# Changes to a minibinder against a nucleotidyltransferase domain-containing protein

The target was a nucleotidyltransferase domain-containing protein from Candidatus Acetothermia bacterium.

Target sequence: MKANRSFEIAEIEKLGDVFRRYPGIRAVYLFGSAAVGHARSDSDIDLAIIPADTSIRDKKLDILGDLAARGYCDVDLVFIDESDLVLAYEAIRQNKMLYAVSDFDRGTTYSNIVRKYLDFEFFLRAQQEEYKRRAIGAKP

Starting binder sequence: MSFREYAYYISDSVVLFFVLYLKEYFGIDNISNYDDLDRFFNENPEFLEIFRLFARFRRAKKERGLLRKTPEDFFREFERWLRRRR

Computed backbone of the complex, before any changes:
């Protein structure tokens, strides 16, 4: 008899067997509600792939099919690139890595993403404050 | 709304299952990635509404705890429901 599905981190961590079949994958992170232990049984699993090369994006449906064959039928699968700093930060900030190739520099990757995100957020906040100052000043 | 814009709000697994549904029920087997699917919807815009209905039907079943365990059973339920709307 199949047990009721619950998100078991140990079971999700066994998905490395799926990911190692794909040379275009450098690392895979669990993020979202499952990464912080708040996932309900009907919640989507959020997975983020750090690509070795952009051709892995063409394998998205194949990867999802392999996950569905393992019983993971509610998956969001995103690919990290440097142009979406918010997504990259959200994907790695809980630091829940499920898979990585042997030469993946986890520490440097984490530090670079966090630094770029904080620099961007600081810049955005400064621009918002300058806009408010100019709008208020122009009115009077 | 384009497929890409709508897919942003839909789990990626649902997109996979719709591709499988197209293969099983329409014999469409030339969709290997999201670019192929986007092209398919551009060439066959009537299927975008079917995709929207497919996604909404699955979500409703999942939220009520009635989602079937196999894709094939789900596809049959959706086909039956879709025909009743006509």
């Amino acid at each position: 008899m199949k047990a009721n599905r619950s998100f078991e981190i140990a079971e999700i961590e066994k998905l490395g067997d799926v990911f190692r079949r794909y040379p275009g994958i450098r690392a895979v992170y669990l993020f979202g509600s499952a990464a912080v232990g708040h996932a309900r049984s009907d919640s989507d699993i959020d997975l983020a792939i750090i690509p070795a090369d952009t051709s892995i994006r063409d394998k998205k449906l194949d990867i999802l099919g392999d996950l569905a064959a393992r019983g993971y039928c509610d998956v969001d699968l995103v690919f990290i690139d440097e142009s979406d700093l918010v997504l990259a930060y959200e994907a790695i900030r809980q630091n829940k890595m499920l898979y990585a190739v042997s030469d993946f520099d986890r520490g440097t990757t984490y530090s670079n993403i966090v630094r770029k995100y904080l620099d961007f957020e600081f810049f955005l906040r400064a621009q918002q404050e300058e806009y408010k100052r100019r709008a208020i000043g122009a009115k009077p | 709304m384009s497929f890409r814009e709508y897919a942003y709000y839909i789990s990626d697994s649902v997109v996979l299952f719709f591709v499988l549904y197209l293969k099983e029920y329409f014999g469409i087997d030339n969709i290997s990635n999201y670019d192929d699917l986007d092209r398919f919807f551009n060439e066959n815009p009537e299927f975008l509404e079917i995709f929207r209905l497919f996604a909404r039907f699955r979500r409703a079943k999942k939220e009520r705890g009635l989602l079937r365990k196999t894709p094939e059973d789900f596809f049959r339920e959706f086909e039956r429901w879709l025909r009743r709307r006509r």

All structures described here, and every gain, loss or neutral result, were computed rather than measured.

Step 1. D12L caused a large predicted loss of affinity. In the parent sequence, D12 of binder helix 2 formed a salt bridge with target K60, lay against L64 and D76, and hydrogen-bonded to V75, D76 and the backbone of L77. The variant could not be placed reliably on the target. Leucine has no polar side-chain atoms, which suggested that the carboxylate was valuable despite the nearby negative charge of target D76.

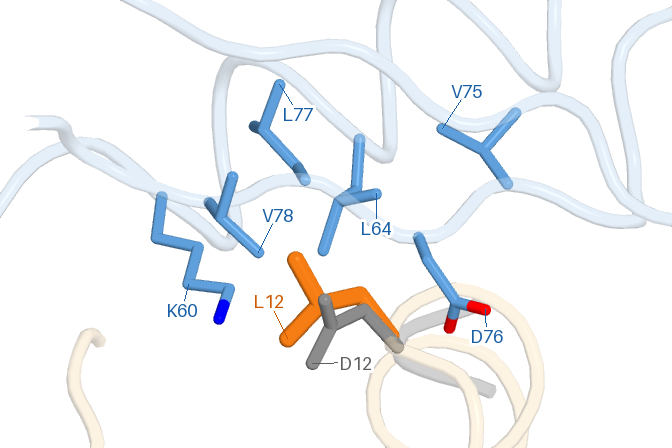
D12L laid onto the parent's pose near target K60, L64, D76 and L77, with the old side chain in gray, the new one in orange and target residues in blue. Dashes in these pictures mark polar contacts in a single prediction; the text counts only contacts that most of the models share.

Step 2. With S13W, predicted affinity decreased sharply. Binder S13, also in helix 2, had rested against target D74 and hydrogen-bonded to the backbone of V75 through both its main chain and its hydroxyl. No dependable complex emerged with tryptophan, whose ring was probably too bulky for such a close approach to the target strand.

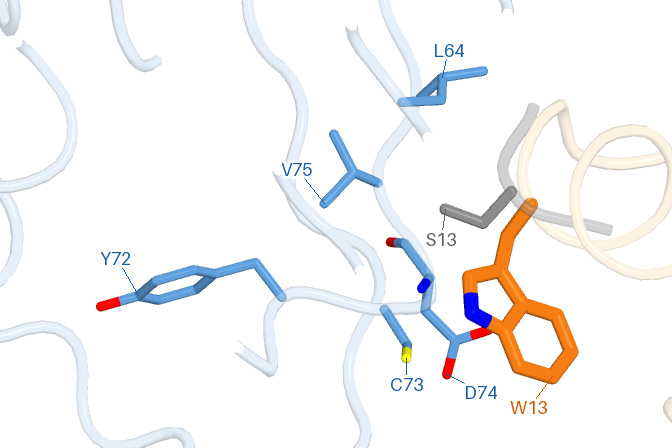
S13W beside target L64, C73, D74 and V75.

Step 3. R64A left predicted affinity about the same and was not kept. Neither arginine nor alanine at this position in binder helix 4 made lasting contact with the target, consistent with the long, charged side chain being dispensable.

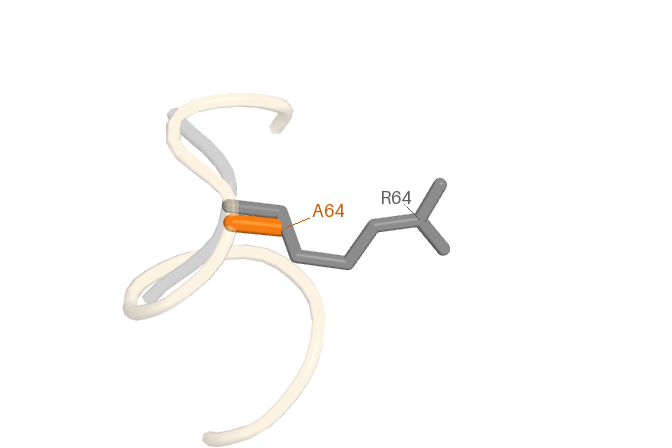
R64A, with no target residue close enough to be drawn.

Step 4. F17L/K69F underperformed by a wide margin in silico. F17 in binder helix 2 had covered target A68 and C73, whereas binder K69 lay in a loop without a stable partner. The variant had no trustworthy bound arrangement. Loss of the aromatic ring was a plausible cause, but the two changes were not separated.

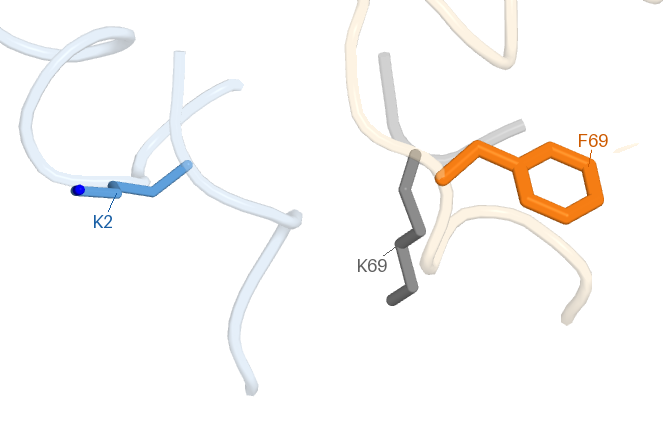
The K69F change, with target K2.

Step 5. F17I was predicted to impair binding severely. Where the binder's phenylalanine had met target A68 and C73, no contacts could be assigned to isoleucine because the binder's placement became uncertain. Hydrophobicity alone seemed insufficient: a flat ring may fit these small residues better than a shorter, β-branched side chain, which is also less suited to a helix.

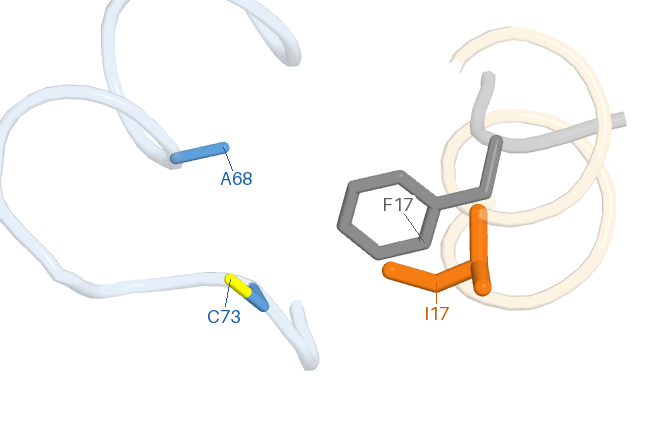
F17I next to target A68 and C73.

Step 6. S32I/K62D produced a large predicted loss. Binder loop residue S32 had only grazed target D58 and L61, but K62 in binder helix 4 had formed salt bridges with target D44 and D74 and a hydrogen bond to the backbone of D42. The variant gave no reliable complex. Repulsion between the new aspartate and this acidic patch was a likely explanation, although S32I could have contributed.

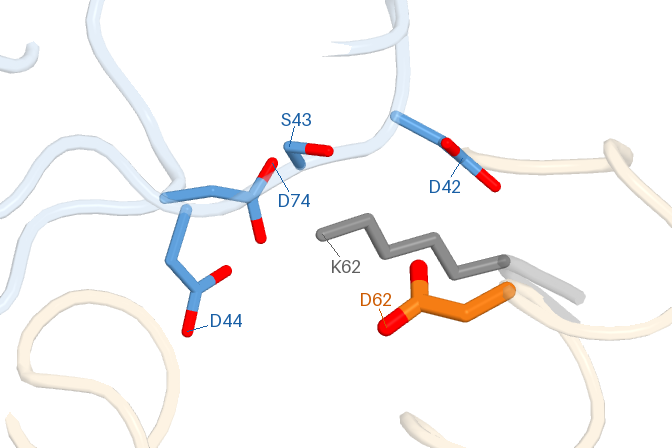
K62D laid onto the parent's pose, with target D42, S43, D44 and D74.

Step 7. F17K/R58Q was expected to hurt binding greatly. It put a charge in place of the binder ring that had covered target A68 and C73. It also removed the helix 4 arginine that had paired with target D74 and hydrogen-bonded to the backbone of C73. The variant could not be positioned with confidence, and either change could have been responsible.

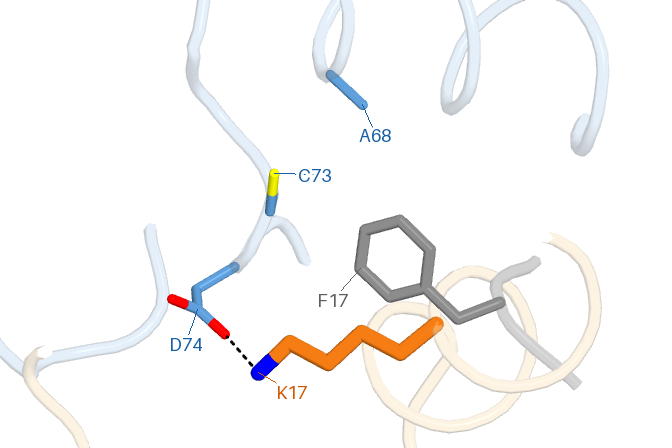
The F17K change near target A68, C73 and D74.

Step 8. With R80E, predicted affinity increased, and the variant became the parent sequence. Position 80 in binder helix 5 had no persistent contact with the target before or after the charge reversal, so its contacts did not explain the gain.

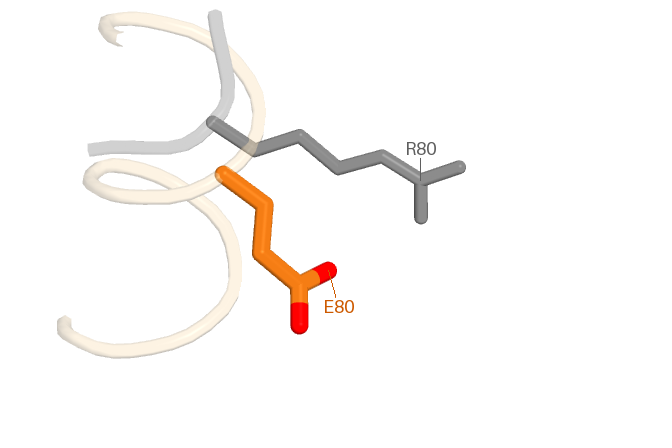
R80E, with no target residue near enough to show.

Step 9. K62A/R68K decreased predicted affinity steeply relative to the new parent sequence. Binder K62 lost its salt bridge and packing with target D74, while loop position 68, previously unengaged, only brushed target K2 as lysine. The binder shifted, its S13 parting from target C73 and its F17 from target A68. As in step 6, the result fitted a need for positive charge at position 62, but neither step isolated that change.

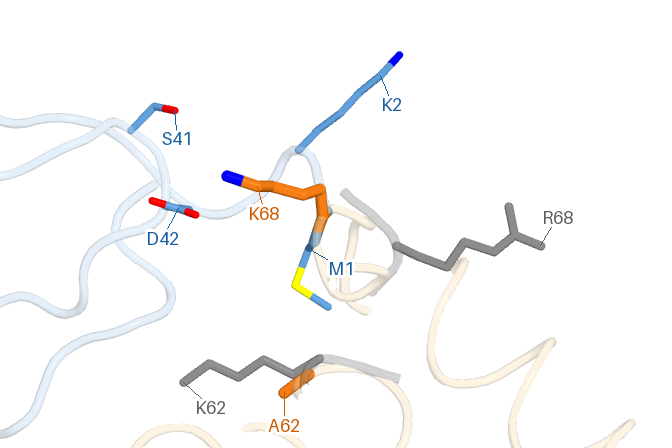
K62A/R68K, with the old binder laid onto the new pose and target M1, K2, S41 and D42 drawn.

Step 10. L67M markedly underperformed the parent sequence in silico. Neither side chain at this binder loop position engaged the target steadily, yet binder S13 again lost target C73, and binder F17 lost target A68. The leucine may have helped shape the binder itself, although the contacts did not reveal how the effect reached helix 2.

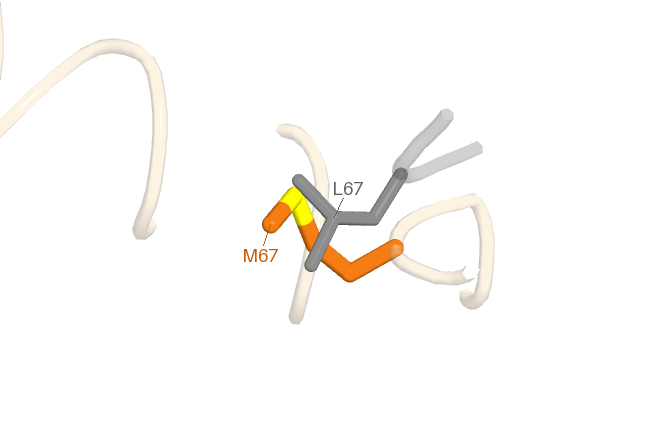
L67M, with the old binder laid onto the new pose and no target residue close enough to be drawn.

Step 11. For S13D/L16F, the predicted loss was large. In the parent sequence, binder S13 lay against target C73 and D74 and bonded to the V75 backbone, while binder L16, a turn further along helix 2, touched target L61, L64 and G65. No credible placement was found for the variant. Aspartate may have been repelled by target D74, or phenylalanine may have fitted poorly.

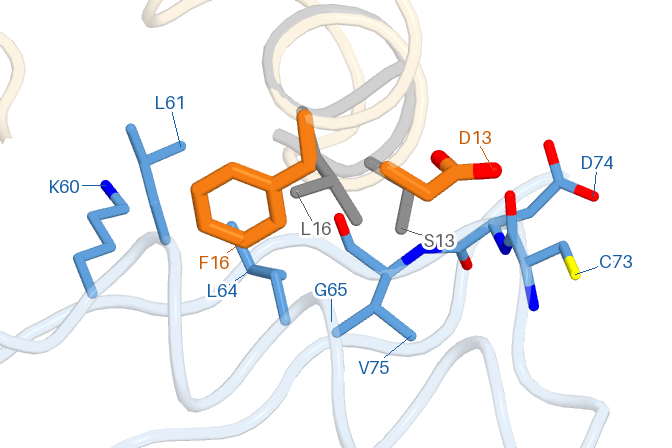
S13D/L16F laid onto the parent's pose, with target L61, L64, G65, C73, D74 and V75.

Step 12. L16Y/N33T was predicted to improve binding, and both changes joined R80E in the parent sequence. Binder Y16 kept the leucine's contacts with target L61, L64 and G65 and extended to A68. In the binder loop, T33 settled against target D58, where N33 had only skimmed D58 and L61. The ring may have suited the shallow helix surface formed by glycine and alanine, but the gain could not be assigned to either change alone.

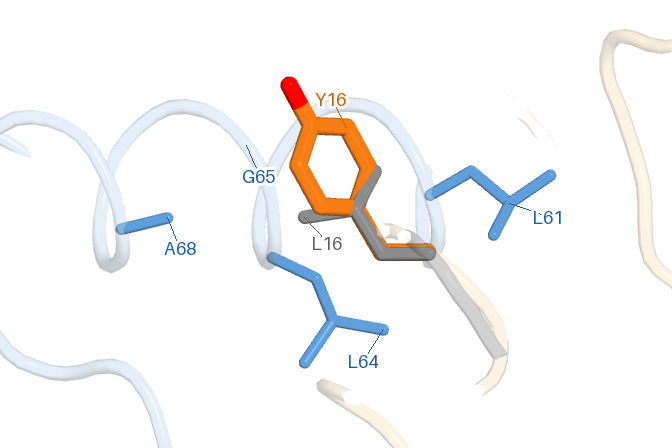
The L16Y change against target L61, L64, G65 and A68.

Step 13. S13R/T33I was expected to hurt binding badly. Binder S13 had fitted closely against target C73, D74 and V75, and binder T33 against target D58; afterwards, the bound arrangement was uncertain. Arginine might have complemented the acidic surroundings but was perhaps too long for this site. Any separate effect of T33I remained unknown.

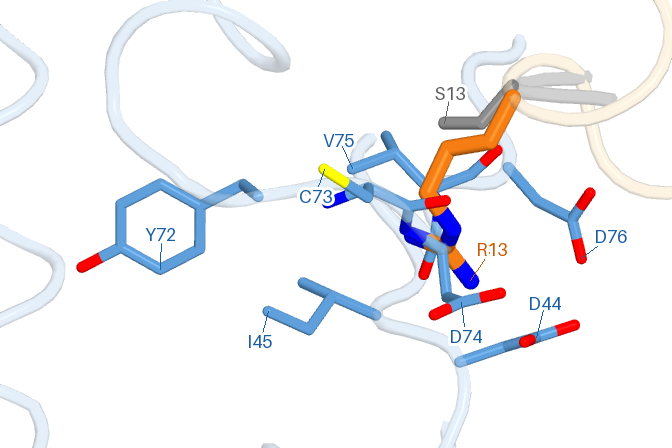
S13R laid onto the parent's pose, with target D44, C73, D74, V75 and D76.

Step 14. S13Y decreased predicted affinity. The tyrosine reached target A68, still touched C73 and D74, and kept the main-chain hydrogen bond with V75, but the serine's side-chain bond to that backbone was gone. Binder S11 gained contact with target S43, while binder D12 lost its main-chain bond with target V75 and binder F17 lost target A68 and C73. The new ring appeared to gain its surface at its neighbors' expense.

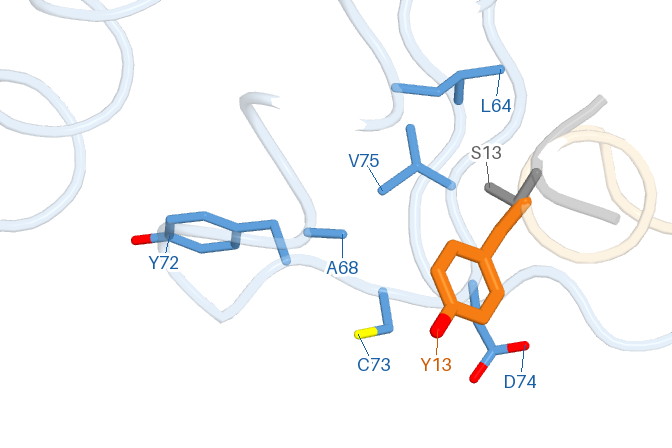
S13Y among target A68, C73, D74 and V75.

Step 15. F17W/R58K was predicted to impair binding heavily. Binder W17 made only glancing contact with target C73 and no longer covered A68. Binder K58 retained the salt bridge with target D74 but lacked arginine's hydrogen bond to the C73 backbone. Binder S13 gained a bond to that backbone, and binder D35 came near the like-charged target D58. Preserving aromatic character and charge was not enough, suggesting that shape mattered at one or both positions.

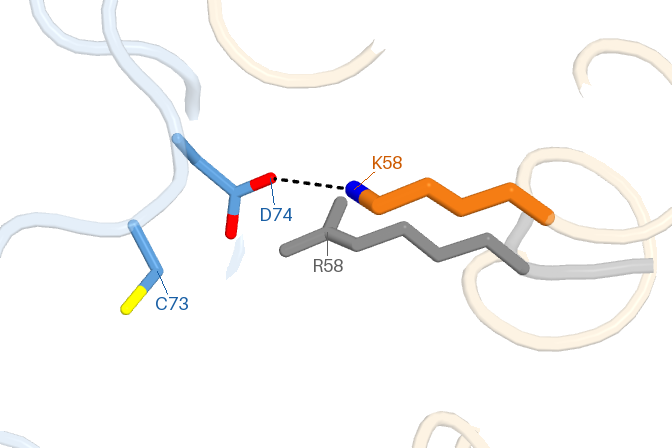
The R58K change beside target C73 and D74.

Step 16. W81F was essentially neutral in silico, and the parent sequence was retained. Neither aromatic residue at this position in binder helix 5 held a contact with the target, so the smaller ring had no direct interaction to gain or lose.

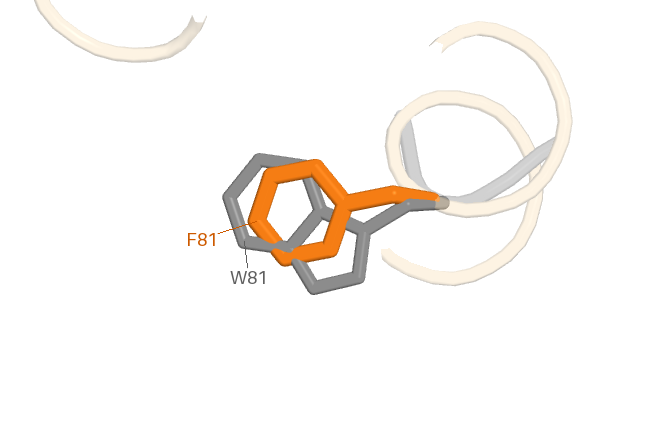
W81F, with no target residue within drawing range.

Step 17. S11N made little difference to predicted affinity and was not carried forward. The serine, in the binder loop before helix 2, had lightly touched target D44, D74, V75 and D76. Asparagine pressed against D44 and D74 and hydrogen-bonded to both. These bonds may merely have offset the cost of removing water from the polar groups.

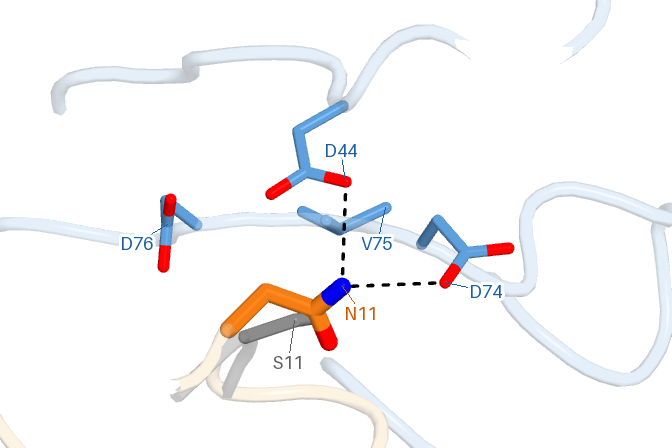
S11N with target D44, D74, V75 and D76.

The best design overall was the one from step 12, carrying L16Y/N33T/R80E. It far outperformed the starting design in silico, and its interface was predicted with confidence.

Final binder sequence: MSFREYAYYISDSVVYFFVLYLKEYFGIDNISTYDDLDRFFNENPEFLEIFRLFARFRRAKKERGLLRKTPEDFFREFEEWLRRRR

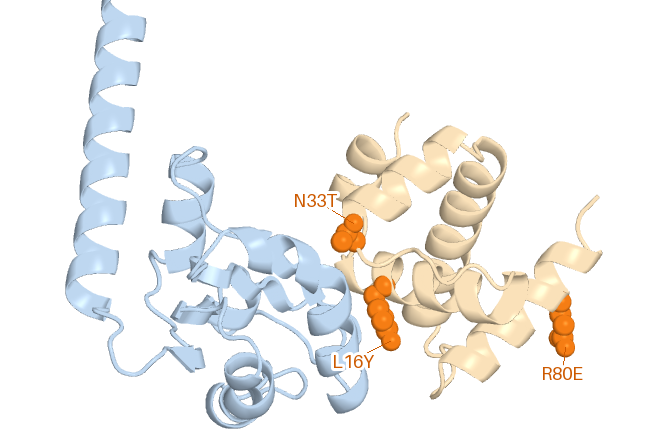
The whole final complex, with the target in pale blue, the binder in pale orange and the L16Y/N33T/R80E side chains as orange spheres.

The predictions favored a binder that held helix 2 close to the target strand from V75 to L77. At binder position 12, they favored aspartate, which paired with target K60 and bonded to the strand backbone. At position 13, they favored a small serine whose hydroxyl reached the backbone of target V75. Beside this polar anchor, binder F17 covered target A68 and C73, and binder Y16 lay along target L61, L64, G65 and A68, although Y16 was supported only in combination with T33, which met target D58. Binder V19 and Y34 added packing on target L61 but were never varied.

Opposite the acidic patch of target D42, D44 and D74, the favored designs kept the long, positive side chains of binder R58 and K62, with the caveat that both were changed only alongside other positions. The predictions argued against leucine at binder position 12, bulky or charged residues at 13, replacing the phenylalanine at 17, and removing the positive charges facing that patch. Extra hydrogen bonds from position 11 brought no predicted benefit. Away from the interface, the predictions favored leucine over methionine at binder position 67 and glutamate over arginine at 80, for reasons that direct contacts did not explain.